The target, fructosamine kinase from Chloroflexota: MAHLPNHLREQIEQHLGTAITRITPVGGGDINQAARLETGGDVFFLKWHAAPPRGMFAAEADGLRRIAATQTVRVPHVIAQGDTWLLLEWLPIGRRTAAAAKRLGEALAALHRHTAAHYGLEHDNYIGLTPQINHPETDWVRFWREHRLRPQMRLAAERGRMPAHRRRALERLIARLDEWLPRTPPASLLHGDLWGGNWVALEDGTPALIDPAVYHGDRETDIAFTHLFGGFPAAFYDAYTAAWPLPPDADARRDLYNLYHLLNHLNLFGEAYGASVDHILARYVGG

The starting minibinder, 89 residues long: SSFSTEYLSDEELAKLSFEEQLEYAEEQFIQRLKDFFKALKKKEKEAKKKGEKHLSKFEQKGLEPLGLLIFNEYKDEVEAAIEREKKRQ

This is the structural model for those sequences.
Amino acid sequence: MAHLPNHLREQIEQHLGTAITRITPVGGGDINQAARLETGGDVFFLKWHAAPPRGMFAAEADGLRRIAATQTVRVPHVIAQGDTWLLLEWLPIGRRTAAAAKRLGEALAALHRHTAAHYGLEHDNYIGLTPQINHPETDWVRFWREHRLRPQMRLAAERGRMPAHRRRALERLIARLDEWLPRTPPASLLHGDLWGGNWVALEDGTPALIDPAVYHGDRETDIAFTHLFGGFPAAFYDAYTAAWPLPPDADARRDLYNLYHLLNHLNLFGEAYGASVDHILARYVGG
Amino acid sequence: SSFSTEYLSDEELAKLSFEEQLEYAEEQFIQRLKDFFKALKKKEKEAKKKGEKHLSKFEQKGLEPLGLLIFNEYKDEVEAAIEREKKRQ
């Protein structure tokens, strides 16, 4: 039987009002333990962490509910939550087909059409284990600088992953950020962590998203991250752009937007990601 | 030494011949692979020092995307070199 602390089992059984009959470990997200959890006639997906950052699972549940409320792209239903765990609907995962990817592109474009008056969100959340600052702004350049790049830079410096050459190149980029980023793009509801591991195709062909880090921002940030590690086929991009074309210069911003995610990987996983950060910086502001 | 931390800007790359741009892409890719395997070896040594036989799931999750990223960086440099050459002609 999977390694589930007794106090956690008791909390979950209390919430469900029934006994857990089987726990099967599964490949979870990057930072949490995950299991298939069986009770009576029901199956659930359990995520848990022994010592999560404060409010992490509540923030993820809120993100899933916000996406679900748009009725655009499928996400798992939130069943229950505690301070150290999150219980979700079990998704019957099937094959990633071109048809599912096409539907994902259409659904993501529909999600992004849900816009807000401000960039950010009324509360902070997490990108992986890292705090994601969502202080509301009306200027996208200011939001990206103050709440995406600078917090990751400070964290990198604290962890000894910001040598002087990298810091100087990042400061040069920040000084010129308005040369590349738009000031007032639509403030779309984003997935916020949209890499290849965070979409699935269900057995019935329905695409679904998992593990969101939602906020309102430039939809190009979601699209940029789909490119960084691959896992999104042409049918996805064709359907997305057919539903809502990107500006002609969006490709020039892709690597700039992905610096946020690369800095986060540098901070979570170590200096091996530093070369990728430095590579992108050199392309924009020289070495 | 075989290590390189110097990257060229798009402007600097555009001044190189097509063959030089491809050579740059190849050299960067090879260096990134060397750095990747060095990082993997370091993590494996740290796990062994703790009495563990394998990398943790967290460490594996951090290294797998890095391999994909390195391959994509090379592909993108080659594609950019091809595109610059088309514009010159």

The site combined a mostly hydrophobic patch on the target (L228, F229, L262, F269, Y273) with a more polar helical stretch (S276, D278, H279, R283) and nearby loops holding D30 and W195. The binder met it mainly with helix 3, joined by parts of its other helices and its N-terminal loop. All structures and binding effects described here were computed, not measured.

## Design 1: positions 9 and 69

The S9→R, L69→I mutant was expected to bind about as avidly as the starting design, which stayed in place. I69 kept the target's L228, F229 and Y273 but let go of L262 and S276, so a reshaped hydrophobic side chain seemed acceptable. R9 reached the target's V285 and G286, with no net gain.

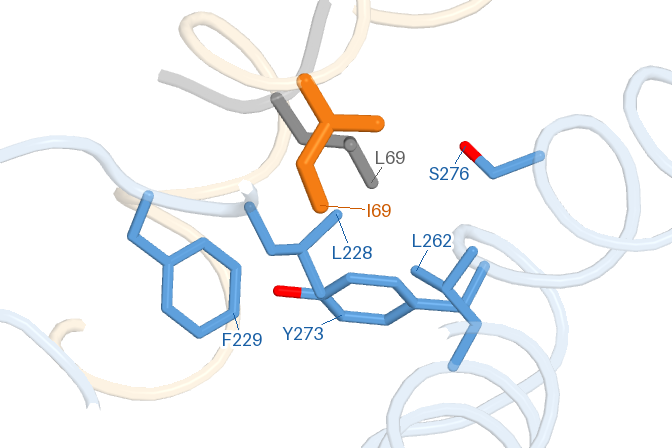
L69→I beside the target's L228, F229, L262 and Y273, with the old side chain gray, the new one orange and target residues blue. Throughout, dashed lines are the polar contacts of just the one model drawn; a bond that most other predictions lack is treated as absent in the text.

## Design 2: positions 28 and 57

Q28→F with K57→P strengthened predicted binding, and both were carried forward. Neither original residue had steadily touched the target. Now the binder's F28 lay against the target's H279, P57 met the target's G28, and binder L68 picked up target F229. Added nonpolar contact plausibly helped, though the credit could not be divided.

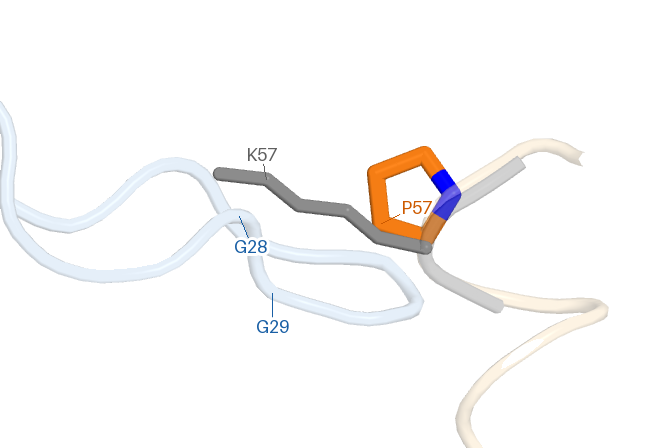
K57→P beside the target's G28 and G29.

## Design 3: positions 73 and 77

According to the prediction, the E73→T, E77→I variant bound worse than the best design so far. The glutamates had hydrogen-bonded to the target's S276 and H279, respectively; their replacements merely rested against H279. The binder's R32 also lost its hydrogen bonds. Removing this much polar pairing at once may have been costly.

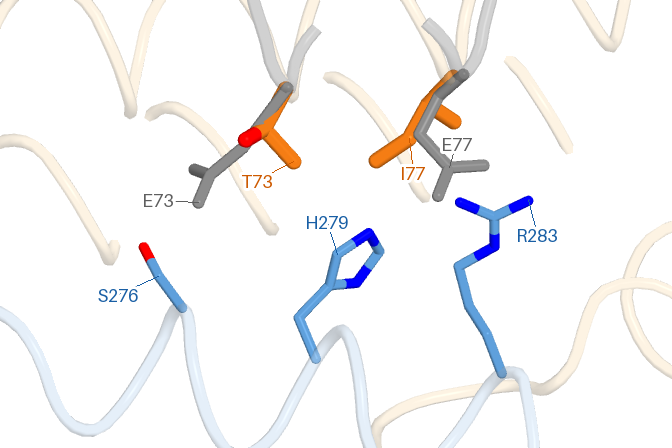
E73→T and E77→I near the target's S276, H279 and R283.

## Design 4: positions 9 and 10

S9→T with D10→S was computed to be unfavorable. Position 9 only grazed the target either way, but D10 had formed a salt bridge with the target's R283, which a neutral serine could not replace. That was the likelier cause.

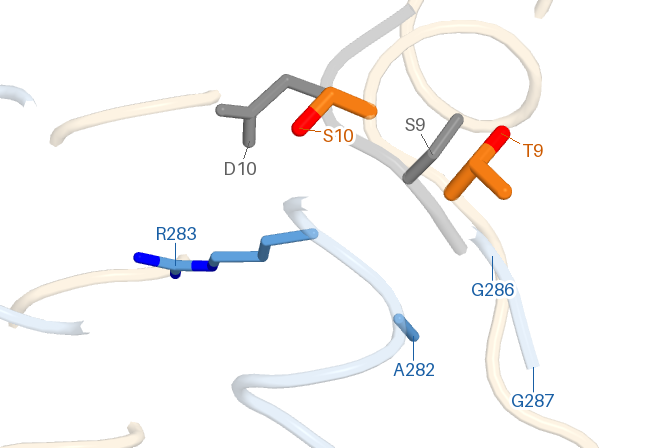
S9→T and D10→S near the target's A282, R283 and G286.

## Design 5: positions 62 and 65

The G62→A, P65→R mutant was expected to bind far less avidly than the best design so far. G62 had made a backbone hydrogen bond to the target's Y273, and P65 had sat against its F229. The variant could not be placed reliably, so crowding from the added methyl group or the long, charged arginine remained a guess.

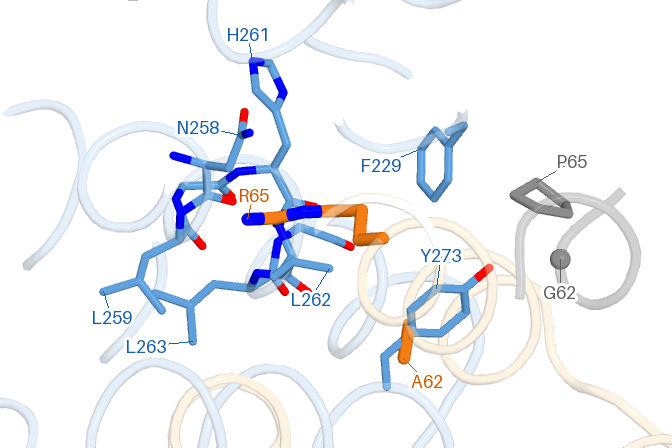
G62→A and P65→R, laid onto the earlier design's pose, near the target's F229, L262 and Y273.

## Design 6: positions 28 and 73

F28→V with E73→R left predicted binding about the same and was not kept. The smaller V28 hardly reached the target's H279. R73 traded the hydrogen bond to target S276 for a salt bridge with D255 and contact with H279, while approaching the like-charged R283. Gains and losses may have cancelled.

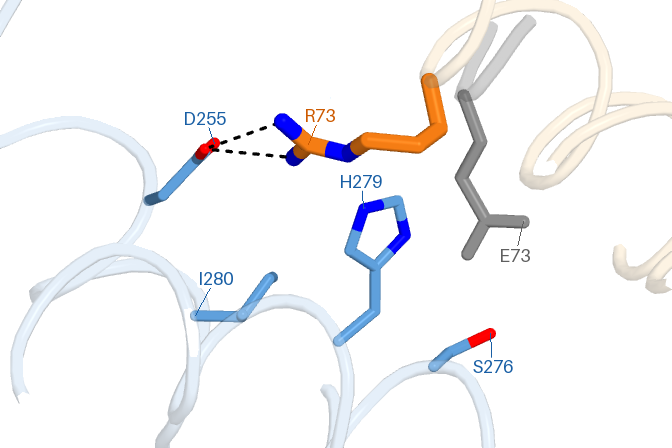
E73→R among the target's D255, S276, H279 and I280.

## Design 7: positions 58 and 73

In the prediction, the F58→L, E73→M variant bound much like the best design so far, which it did not replace. L58 kept the target's F269 but lost L129. M73 lay along the target's S276, H279 and I280, and that packing perhaps made up for hydrogen bonds lost by both E73 and the binder's R32.

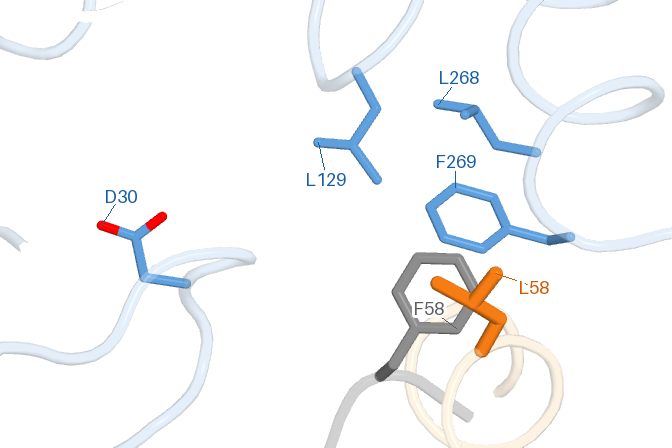
F58→L near the target's L129, L268 and F269.

## Design 8: positions 66 and 69

L66→A with L69→A was strongly unfavorable in the model. L66 had covered the target's A272 and Y273, and L69 its L228, F229, L262 and Y273. No trustworthy pose emerged, but alanines were probably too small to fill this hydrophobic patch.

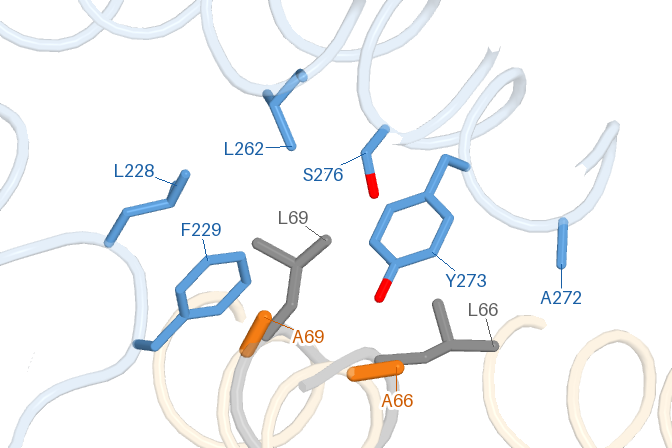
L66→A and L69→A, laid onto the earlier design's pose, by the target's L228, F229, L262, A272 and Y273.

## Design 9: positions 7 and 69

The Y7→I, L69→R mutant was expected to bind much less avidly than the best design so far. I7 retained the tyrosine's partners on the target, D278, H279 and A282. R69 lost the target's Y273 and brought a charge among L228, F229 and L262, making it the stronger suspect.

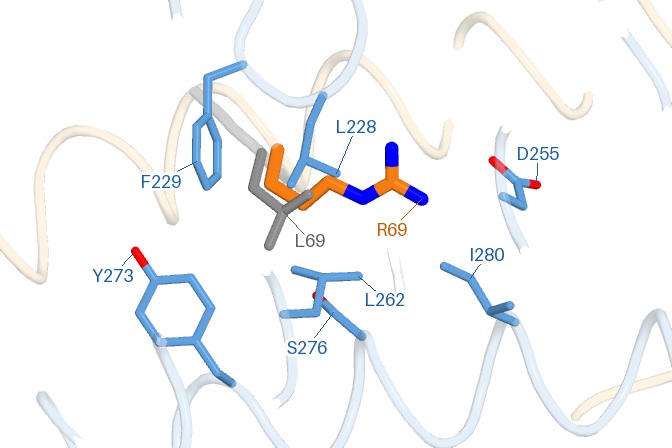
L69→R among the target's L228, F229, L262 and Y273.

## Design 10: positions 8 and 32

L8→R with R32→L sharply weakened predicted binding. L32 still touched the target's A275 but could not repeat the arginine's hydrogen bonds to S276 and the A272 backbone. Binder L66 also lost its backbone bond to target Y273, while position 8 remained peripheral. Design 7 had tolerated losing R32's bonds, so those alone did not explain the drop.

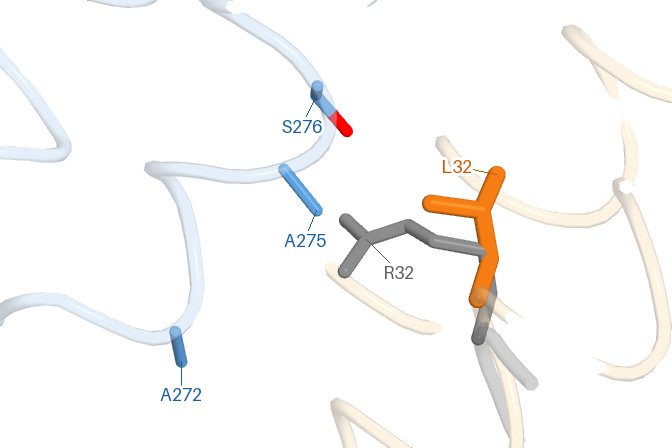
R32→L beside the target's A272, A275 and S276.

## Design 11: positions 66 and 68

According to the prediction, the L66→F, L68→A variant bound worse than the best design so far. F66 stayed against the target's A272 and Y273, but its backbone hydrogen bond to Y273 disappeared, perhaps because the ring shifted the fit. A68 still met the target's F229, with less side chain to offer.

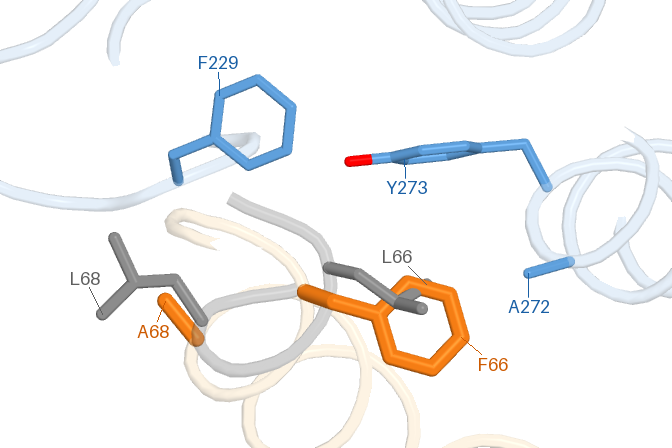
L66→F and L68→A against the target's F229, A272 and Y273.

## Design 12: positions 7 and 73

Y7→F with E73→N came out unfavorable for modelled binding. F7 kept the target's D278, H279 and A282 and added A275. The shorter N73 lost the hydrogen bond to target S276 and made little contact in exchange, which suggested it was the liability.

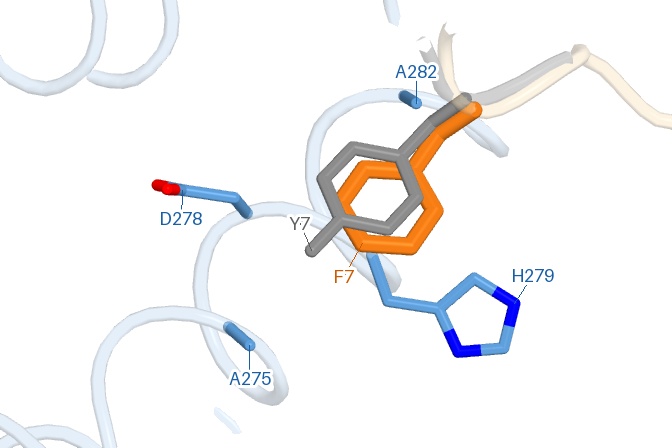
Y7→F beside the target's A275, D278, H279 and A282.

## Design 13: positions 66 and 73

The L66→I, E73→Y mutant was expected to bind less avidly than the best design so far. Like F66, I66 kept its packing but lost the backbone bond to the target's Y273. Y73 swapped its hydrogen bond for the same target neighbors M73 had touched. The binder's L68 and L69 also lost contacts, hinting at a poorer seat for helix 3.

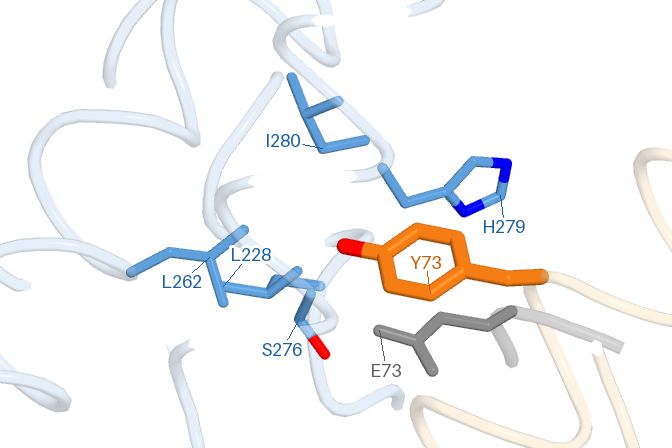
E73→Y near the target's S276, H279 and I280.

## Design 14: positions 7 and 65

Y7→F with P65→Q greatly strengthened predicted binding, and both were carried forward. P65 had touched only the target's F229; Q65 also reached W195 and H265, hydrogen-bonding to the latter. Binder K61 gained target W195, and binder K43 bonded to the target's F269 backbone. F7 again added the target's A275, but it had done so in design 12 too, making Q65 the likelier driver. Replacing proline may also have steadied helix 3.

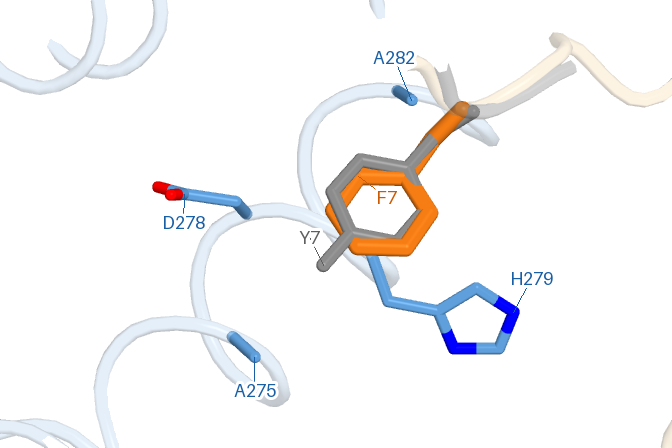
Y7→F against the target's A275, D278, H279 and A282.

## Design 15: positions 5 and 77

In the prediction, the T5→G, E77→L variant bound about as well as the new best design and was not kept. Position 5 had no steady target contact either way. L77 gave up the hydrogen bond to the target's H279, while the binder's R84 no longer sat near the like-charged target R283, possibly an offsetting relief.

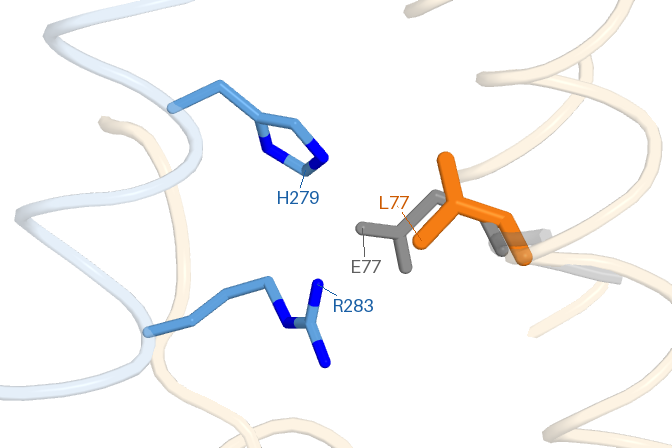
E77→L near the target's H279 and R283.

## Design 16: positions 64 and 87

E64→M with K87→A had little computed effect, and neither was retained. Unlike the glutamate, M64 reached the target's W195, while position 87 stayed clear of the target. The new contact brought no evident benefit.

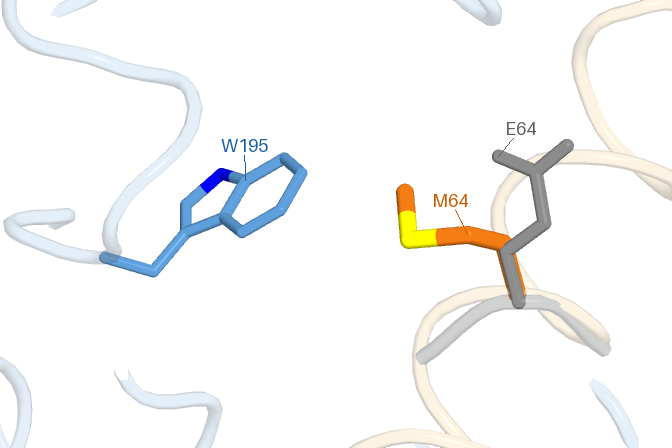
E64→M beside the target's W195.

## What the predictions favor

The best design overall was design 14, carrying Y7→F, Q28→F, K57→P and P65→Q. It had a confidently modelled interface and was predicted to bind far better than the start.

Its sequence: SSFSTEFLSDEELAKLSFEEQLEYAEEFFIQRLKDFFKALKKKEKEAKKKGEKHLSPFEQKGLEQLGLLIFNEYKDEVEAAIEREKKRQ

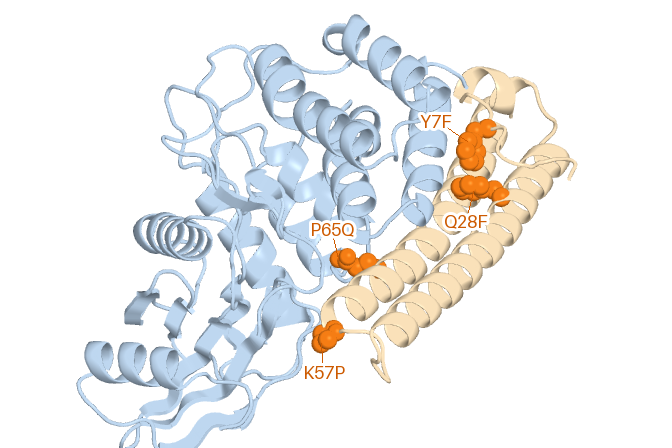
The final complex, with the target pale blue, the binder pale orange and side chains that differ from the start as orange spheres.

The predictions favored a hydrophobic center on helix 3: leucine at binder position 66, and leucine or isoleucine at 69, against the target's patch around F229 and Y273. Beside it, they favored a neutral glutamine at 65 reaching the target's H265 and W195, with glycine retained at 62.

Around that center, the best design held phenylalanines at 7 and 28 by the target's H279, proline at 57, aspartate at 10 opposite target R283, and arginine at 32 bonding to target A272 and S276. Position 73 accepted long, flexible glutamate, arginine or methionine, whereas designs with threonine, asparagine or tyrosine fared worse.

Since mutations came in pairs, individual roles remained inferences. The changes to avoid appeared to be shrinking the central leucines, putting a charge at 69, reshaping 66, combining alanine at 62 with arginine at 65, and removing the charged side chains at 10 or 32.